The target was a bacterial DUF1805 domain-containing protein.

Target sequence: MSVDLSAFQQVRIELKRPLLMLVGSQGMLACGYLNPATFEKTGEAIAIVSGVSSFEDMRGTVISAVSPAAVALGVTPGMTGEEALQRFV

Starting binder sequence: PLRVSLKFYGDDEVLLEVVDSDEEIVNRIFSVLEDVVMDLISDPEKWDAFIKDFYDEKEGAFRKILRLKKRN

This is the structural model for those sequences.
């Protein structure tokens, strides 16, 4: 079942490639502009999907990186963006 | 509603702005985007950063701004 994206804060910034974030109450799914090395400082649950151009792309893309807080919520690399969104809502 | 703006002005100025009625939302999104911006500039040691946050009474919203200006 697809999660309702209206439950997320939706960030789209038009750079050379779009910067995309879907911010839920528990965590966020973001594009490859975010550097995984800095996630530990914020304590945020973050999962990264790369090579995406729309929020819909993010759902079907495999997660490449996660923050420690995202792991605590059961989100790991190899899952899809949709699976992460279900845990971050 | 959430408003986010990230703009590059020439090669020497960047403005990030995050606005929302919920202060926690502003801080969460700003913190992440500040890190993104710092990674996007190629020589961060040559830039001055200024951060301002406040409650905008007219909008009924919290506003947080990062302005980066490259030193000559």
């Amino acid at each position: 079942m697809s999660v309702d994206l209206s439950a997320f804060q939706q960030v789209r910034i038009e750079l050379k490639r779009p910067l995309l974030m879907l911010v839920g109450s528990q965590g966020m799914l973001a594009c490859g502009y975010l550097n995984p090395a800095t996630f530990e400082k914020t304590g945020e649950a973050i999962a990264i999907v790369s090579g995406v151009s729309s929020f819909e792309d993010m759902r079907g893309t495999v997660i490449s990186a996660v923050s420690p807080a995202a792991v605590a919520l059961g989100v790991t690399p190899g899952m899809t963006g949709e699976e992460a969104l279900q845990r971050f809502v | 509603p959430l408003r986010v703006s990230l703009k590059f002005y020439g090669d020497d100025e960047v403005l990030l702005e995050v606005v929302d009625s919920d202060e926690e939302i502003v801080n969460r999104i700003f913190s992440v985007l500040e890190d993104v911006v710092m990674d996007l500039i190629s020589d961060p040691e040559k830039w001055d950063a200024f951060i301002k946050d406040f409650y905008d009474e007219k909008e009924g919203a919290f506003r947080k701004i990062l302005r980066l200006k490259k030193r000559n």

All structures and binding effects described here were computed, not measured.

The first design made one replacement in the binder's first helix, p.Ile29Val, where the isoleucine had rested against the target's Val11 and Val23. Predicted binding was reduced. The valine only grazed target Met21 and Val23, and binder Leu40 lost its contact with target Tyr33. The shorter side chain probably left this hydrophobic patch underfilled. The starting binder remained the parent, the best design so far.

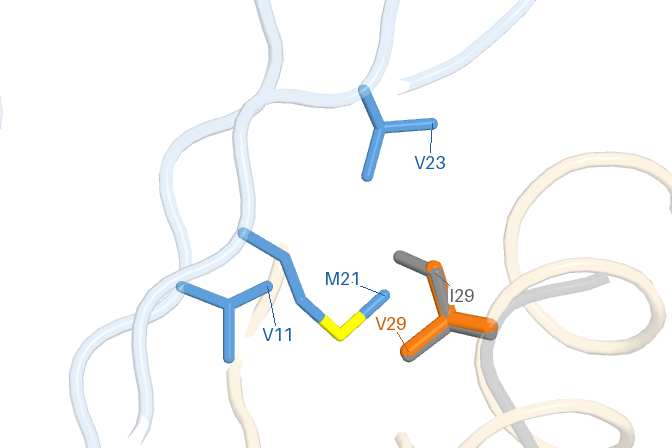
The p.Ile29Val replacement, with the old side chain in gray, the new one in orange and target Val11, Met21 and Val23 in blue. These views use one predicted model apiece and draw its polar contacts as dashes; the text follows the consensus of the predictions, so the two can differ.

The next design combined p.Ile29Val with p.Val4Ala and p.Val37Ala. Val4, on the binder's first strand, had packed against target Val11 and Ile13, while helical Val37 had no lasting target contact. Predicted binding improved, and this became the parent. Ala4 merely brushed the old partners and Ala37 stayed clear, but Val29 now packed against target Met21, and binder Leu2 reached target Val11. Since p.Ile29Val alone had hurt, its context mattered; perhaps the smaller side chains together let the binder settle differently.

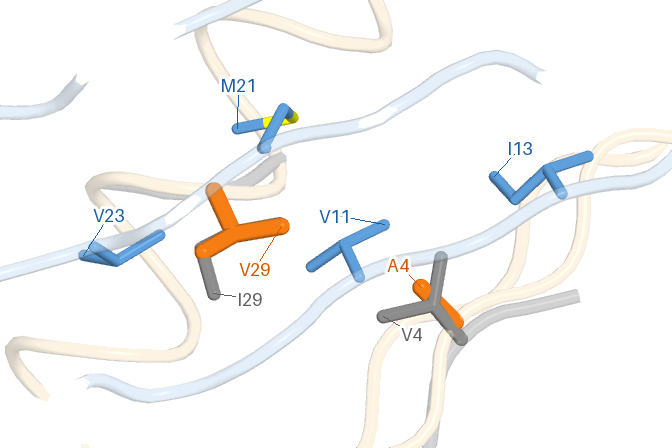
The p.Ile29Val and p.Val4Ala replacements with target Val11, Ile13, Met21 and Val23.

Then came p.Ser31Asn, at a helix position that had only skimmed target Thr42. Predicted binding was essentially unchanged, and the parent stayed. The asparagine just grazed target Phe39, suggesting a peripheral site where either small polar residue would do.

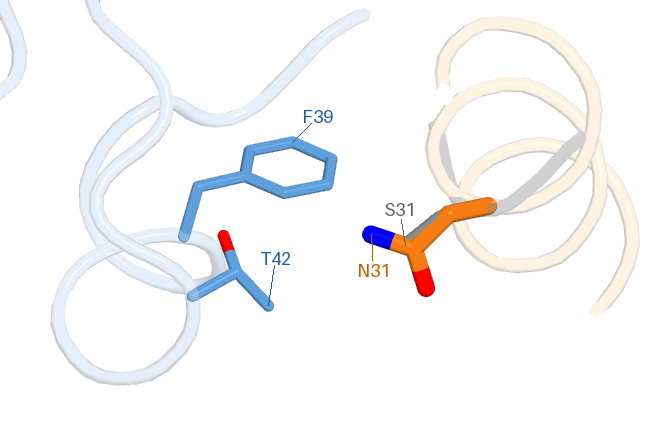
The p.Ser31Asn replacement with target Phe39 and Thr42.

Another design carried p.Arg28Leu, p.Val36Asp and p.Asp39Asn, all in the helix. Arg28 had made a hydrogen bond to the backbone of target Gly24 and a salt bridge to target Glu44. Val36 had packed against the target's Tyr33 and Leu34, and Asp39 had hydrogen-bonded to its Asn35. Predicted binding fell sharply, and no reliable pose emerged. Removing the arginine and putting a charge against hydrophobic side chains were both plausible causes.

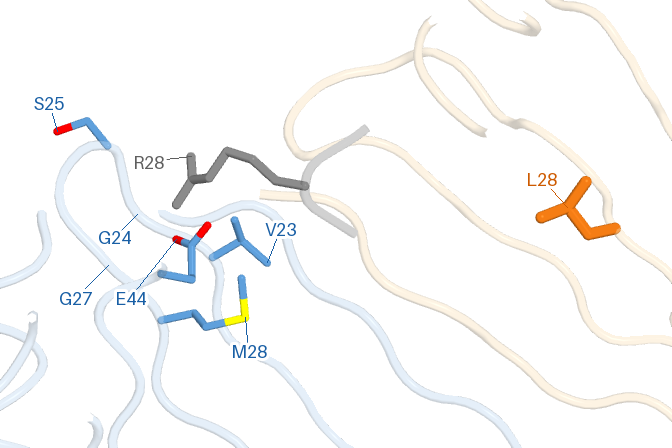
The p.Arg28Leu replacement, overlaid on the parent's pose, with target Val23, Gly24, Met28 and Glu44.

Next were p.Ala4Tyr, p.Arg28His and p.Val32Met. Ala4 had lightly touched target Val11 and Ile13, Arg28 had held target Gly24 and Glu44, and Val32 had nestled against target Met21, Met28 and Leu34. Predicted binding was greatly reduced, and the binder could not be placed with confidence. Histidine is shorter than arginine and mostly uncharged, while the other two replacements added bulk, so any of them might have contributed.

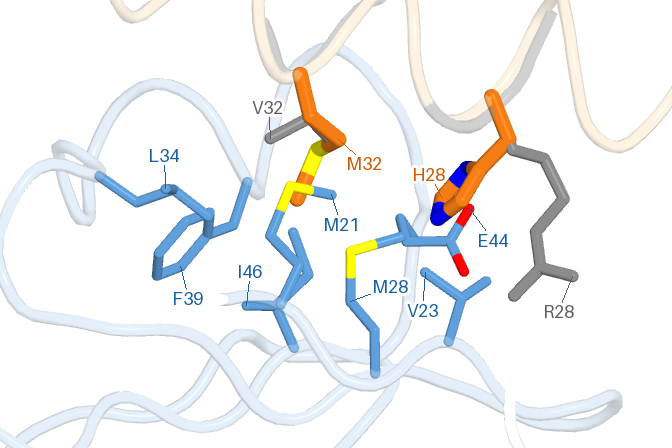
The p.Val32Met and p.Arg28His replacements, overlaid on the parent's pose, with target Met21, Met28, Leu34 and Glu44.

The following design joined p.Leu6Ala and p.Phe8Tyr on the strand with p.Val36Glu on the helix. Leu6 had contacted target Ile13, Phe8 target Leu15, and Val36 target Tyr33 and Leu34. Again there was a large reduction in predicted binding, with no dependable pose. The replacements all trimmed nonpolar surface or added polarity, which probably suited these hydrophobic partners poorly.

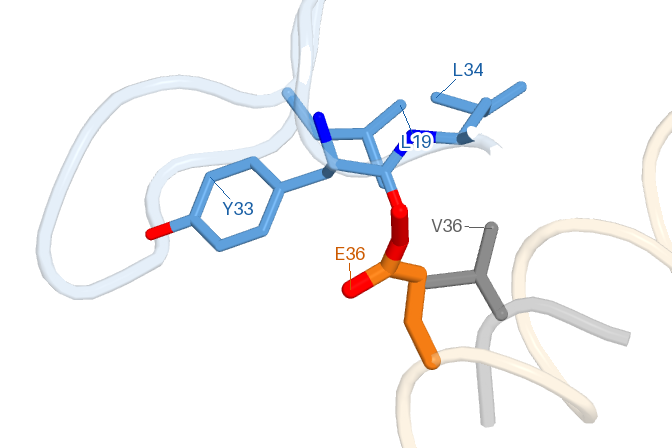
The p.Val36Glu replacement with target Leu19, Tyr33 and Leu34.

In the design with p.Ala4Ile, p.Asp35Ala and p.Leu40Asp, the old alanine had brushed target Val11 and Ile13, Asp35 had leaned on target Thr38, and Leu40 on target Tyr33. Predicted binding dropped steeply. Ile4 did pack against Val11 and Ile13, and Ala35 against target Phe39, but Asp40 found no steady partner. Binder Val36 also lost target Tyr33, and binder Leu2 lost target Gln9 and Val11. Loosening at both ends of the interface may have outweighed the new packing.

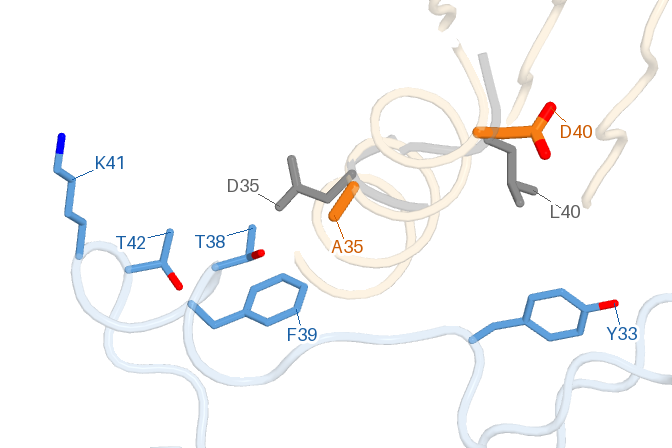
The p.Asp35Ala and p.Leu40Asp replacements with target Tyr33, Thr38 and Phe39.

One design tested p.Arg28Leu by itself, replacing the binder's link to target Gly24 and Glu44. Predicted binding was strongly reduced. The leucine lay against target Met28 and Glu44, but its side chain could form neither a hydrogen bond nor a salt bridge, and binder Ile25 slipped off target Gln9. Nonpolar packing apparently could not stand in for the arginine's polar bonds.

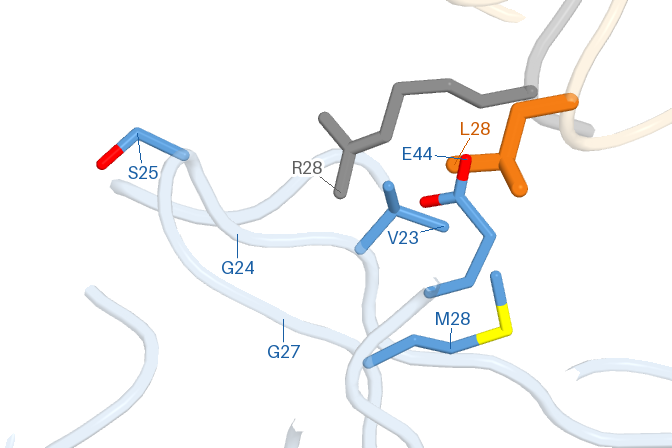
The p.Arg28Leu replacement with target Gly24, Met28 and Glu44.

With p.Arg28Thr, the same partner of target Gly24 and Glu44 became small and polar. The result was a large loss of predicted binding and no trustworthy pose. Threonine can donate a hydrogen bond, but it presumably lacked the necessary reach and charge.

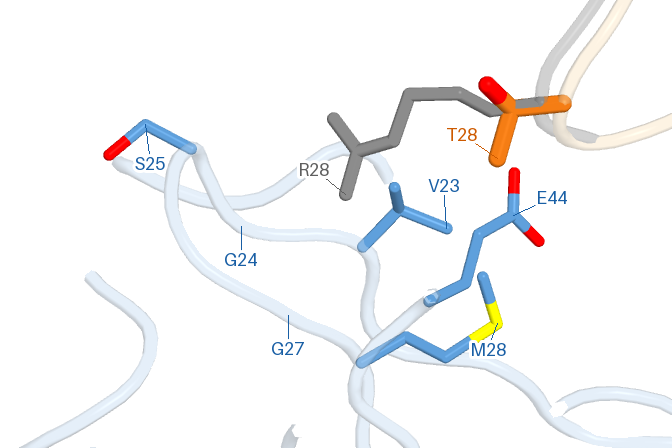
The p.Arg28Thr replacement with target Gly24, Ser25 and Glu44.

The next design brought together p.Leu2Tyr, p.Leu6Ile and p.Ile25Tyr. Leu2, in the binder's N-terminal loop, had touched target Gln9 and Val11; Leu6 had touched target Ile13, and helical Ile25 target Gln9. Predicted binding was much reduced. Yet Tyr2 packed along target Gln9, Gln10 and Val11, hydrogen-bonding to the backbone of the latter two. Ile6 kept target Ile13, and Tyr25 added target Val23. These richer contacts did not explain the result.

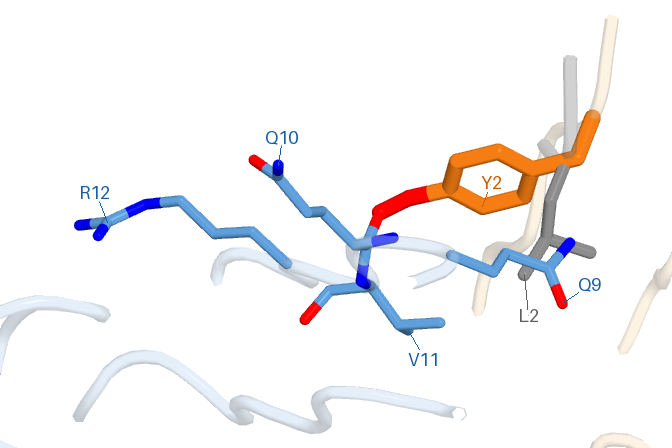
The p.Leu2Tyr replacement with target Gln9, Gln10, Val11 and Arg12.

With p.Arg28Phe, an aromatic ring took the place of the side chain bonded to target Gly24 and Glu44. Predicted binding was severely reduced, leaving the pose uncertain. Size alone seemed insufficient, as the ring offered neither a positive charge nor a hydrogen-bond donor.

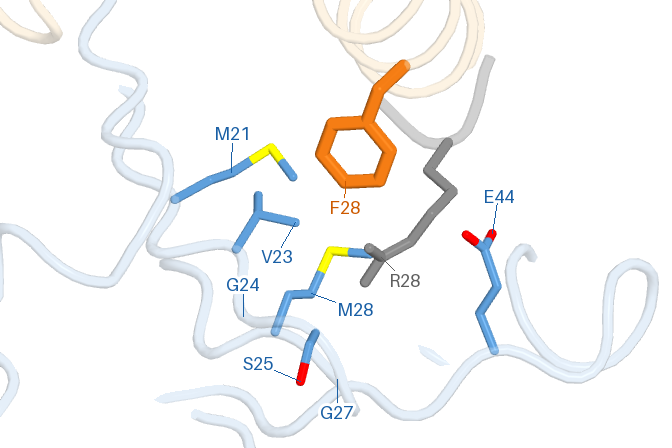
The p.Arg28Phe replacement with target Val23, Gly24, Met28 and Glu44.

Another design combined p.Ala4Leu, p.Asp35His and p.Asp39Asn. Ala4 had sat lightly by target Val11 and Ile13, Asp35 had contacted target Thr38, and Asp39 had hydrogen-bonded to target Asn35. Here predicted binding fell a long way, and no convincing pose was found. Crowding at position 4 or loss of the helix's acidic groups could have been responsible, but neither was tested alone.

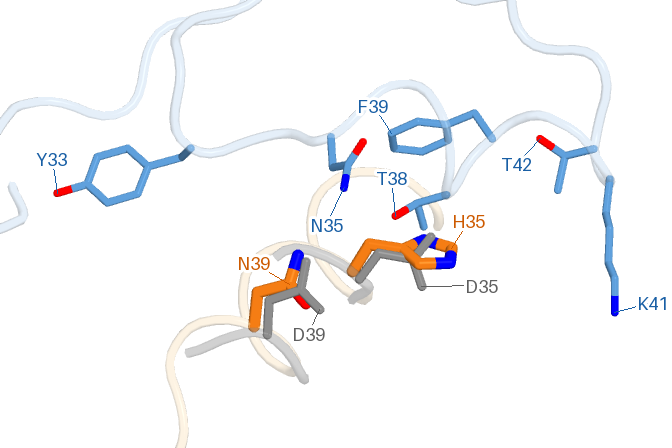
The p.Asp35His and p.Asp39Asn replacements with target Asn35, Thr38 and Lys41.

The single replacement p.Ile25Met altered the helix residue that had packed against target Gln9. Predicted binding was improved, making this the new parent. Methionine kept Gln9 and also reached target Val23, although binder Leu2 lost target Val11. Tyr25 had reached the same residues in a design that fared poorly, so the benefit may have come from how a slim, flexible chain fitted between them.

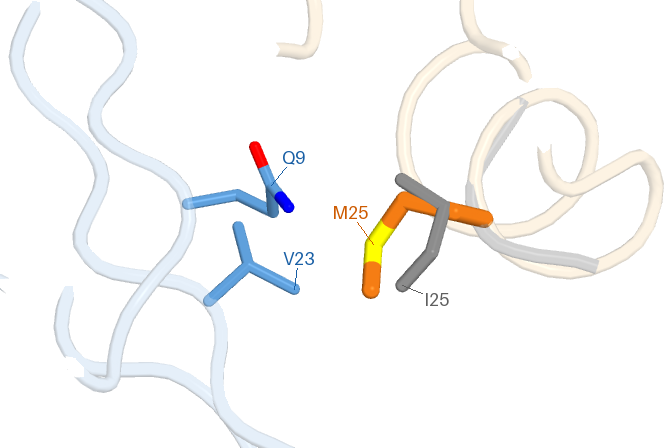
The p.Ile25Met replacement with target Gln9 and Val23.

On this parent came p.Leu2Phe, p.Leu33Ile and p.Val36Arg. Leu2 had packed against target Gln9 and made a backbone hydrogen bond to it. Helical Leu33 had contacted target Ile13, Leu19 and Met21, and Val36 target Leu19, Tyr33 and Leu34. Predicted binding was heavily reduced, with no reliable placement of the binder. A long, charged residue in the hydrophobic site at position 36 was a likely cause, though not an isolated one.

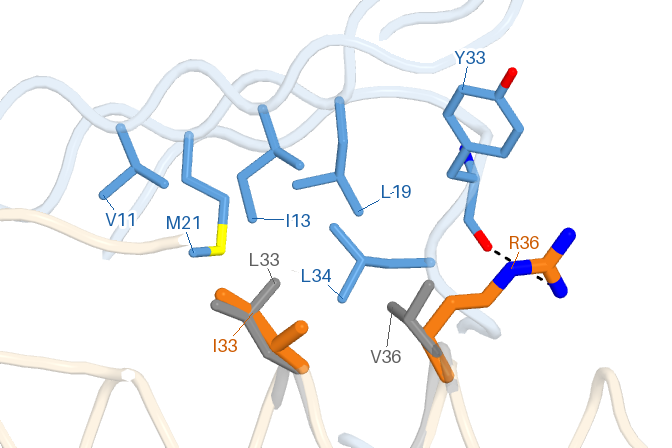
The p.Val36Arg and p.Leu33Ile replacements with target Ile13, Leu19, Met21, Tyr33 and Leu34.

A further design carried p.Arg28Lys, p.Val32Ile and p.Leu33Ile. Arg28 had bonded to target Gly24 and Glu44, Val32 had packed against target Met21, Met28 and Leu34, and Leu33 against target Ile13, Leu19 and Met21. Predicted binding was reduced. Lys28 preserved the salt bridge but not the bond to Gly24, Ile32 kept the valine's partners, and Ile33 lost Leu19. Elsewhere, binder Met25 lost target Gln9, while binder Leu2 and Leu6 gained target Val11 and Leu15, respectively. Retaining the charge may explain why this design suffered less than others altered at position 28.

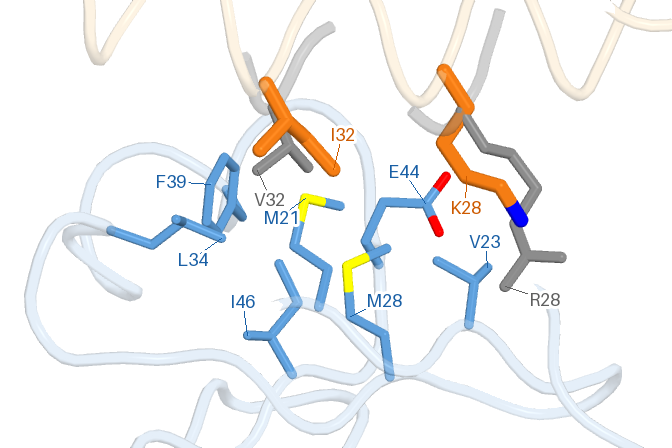
The p.Val32Ile and p.Arg28Lys replacements with target Met21, Met28, Leu34 and Glu44.

Then p.Val32Ile was joined by p.Phe8Arg and p.Asp39Ser. Val32 had sat against target Met21, Met28 and Leu34, Phe8 had grazed target Leu15, and Asp39 had hydrogen-bonded to target Asn35. A large reduction in predicted binding followed. Ile32 extended its packing to target Thr42 and Ile46, but neither Arg8 nor Ser39 held a steady contact, and binder Leu40 left target Tyr33. Those losses probably outweighed the extra central packing.

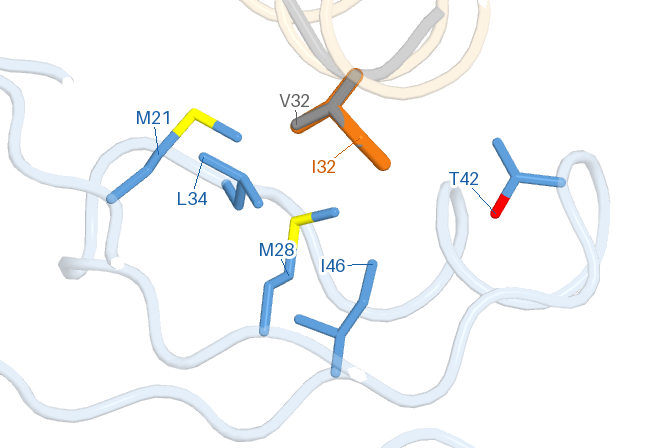
The p.Val32Ile replacement with target Met21, Met28, Leu34, Thr42 and Ile46.

The replacements p.Leu2Tyr, p.Arg28Tyr and p.Val36Trp put aromatic rings where Leu2 had met target Gln9, Arg28 target Gly24 and Glu44, and Val36 target Leu19, Tyr33 and Leu34. Predicted binding declined drastically, and the pose was unresolved. Losing the arginine could have sufficed, and tryptophan may also have overfilled the valine's site.

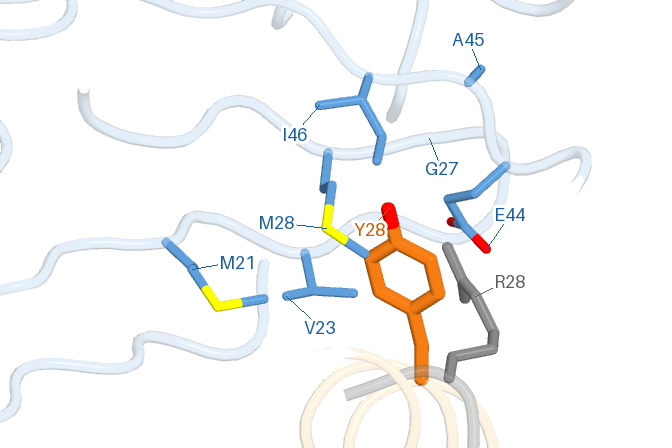
The p.Arg28Tyr replacement, overlaid on the parent's pose, with target Met21, Val23, Met28 and Glu44.

The best design overall therefore carried p.Val4Ala, p.Ile25Met, p.Ile29Val and p.Val37Ala. Its predicted binding was improved over the start, and its interface was modelled with confidence.

Final binder sequence: PLRASLKFYGDDEVLLEVVDSDEEMVNRVFSVLEDVAMDLISDPEKWDAFIKDFYDEKEGAFRKILRLKKRN

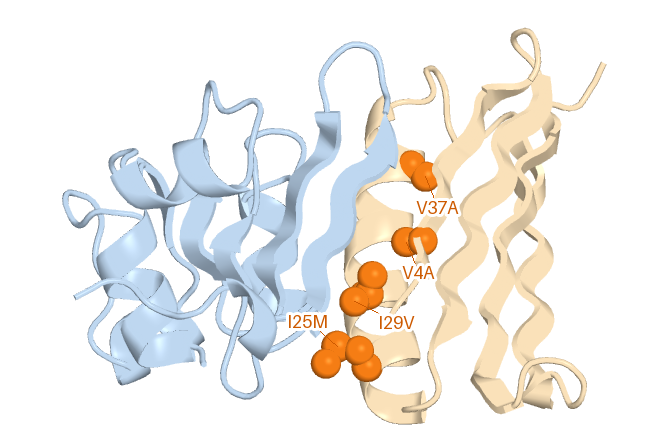
The final complex, with the target in pale blue, the binder in pale orange and side chains that differ from the start as orange spheres.

Above all, the predictions favored arginine at binder position 28, long and positively charged, linking the target's Gly24 backbone and Glu44. Leucine, threonine and phenylalanine there each greatly reduced predicted binding. Next to this anchor, they favored an aliphatic helix face: flexible Met25 against target Gln9 and Val23, and Val29, Val32, Leu33, Val36 and Leu40 across target Ile13, Leu19, Met21, Val23, Met28, Tyr33 and Leu34. Val29 was favored only in company with Ala4 and Ala37.

At the edges, the preferred design kept binder Leu2 on target Gln9 and Leu6 on target Ile13, with Asp35 and Asp39 hydrogen-bonded to target Thr38 and Asn35. The predictions argued against charges at binder positions 36 and 40, larger residues at position 4, aromatic rings at position 2 and removal of Asp35 or Asp39, although that evidence came only from combined replacements. Added contacts did not by themselves guarantee improved predicted binding.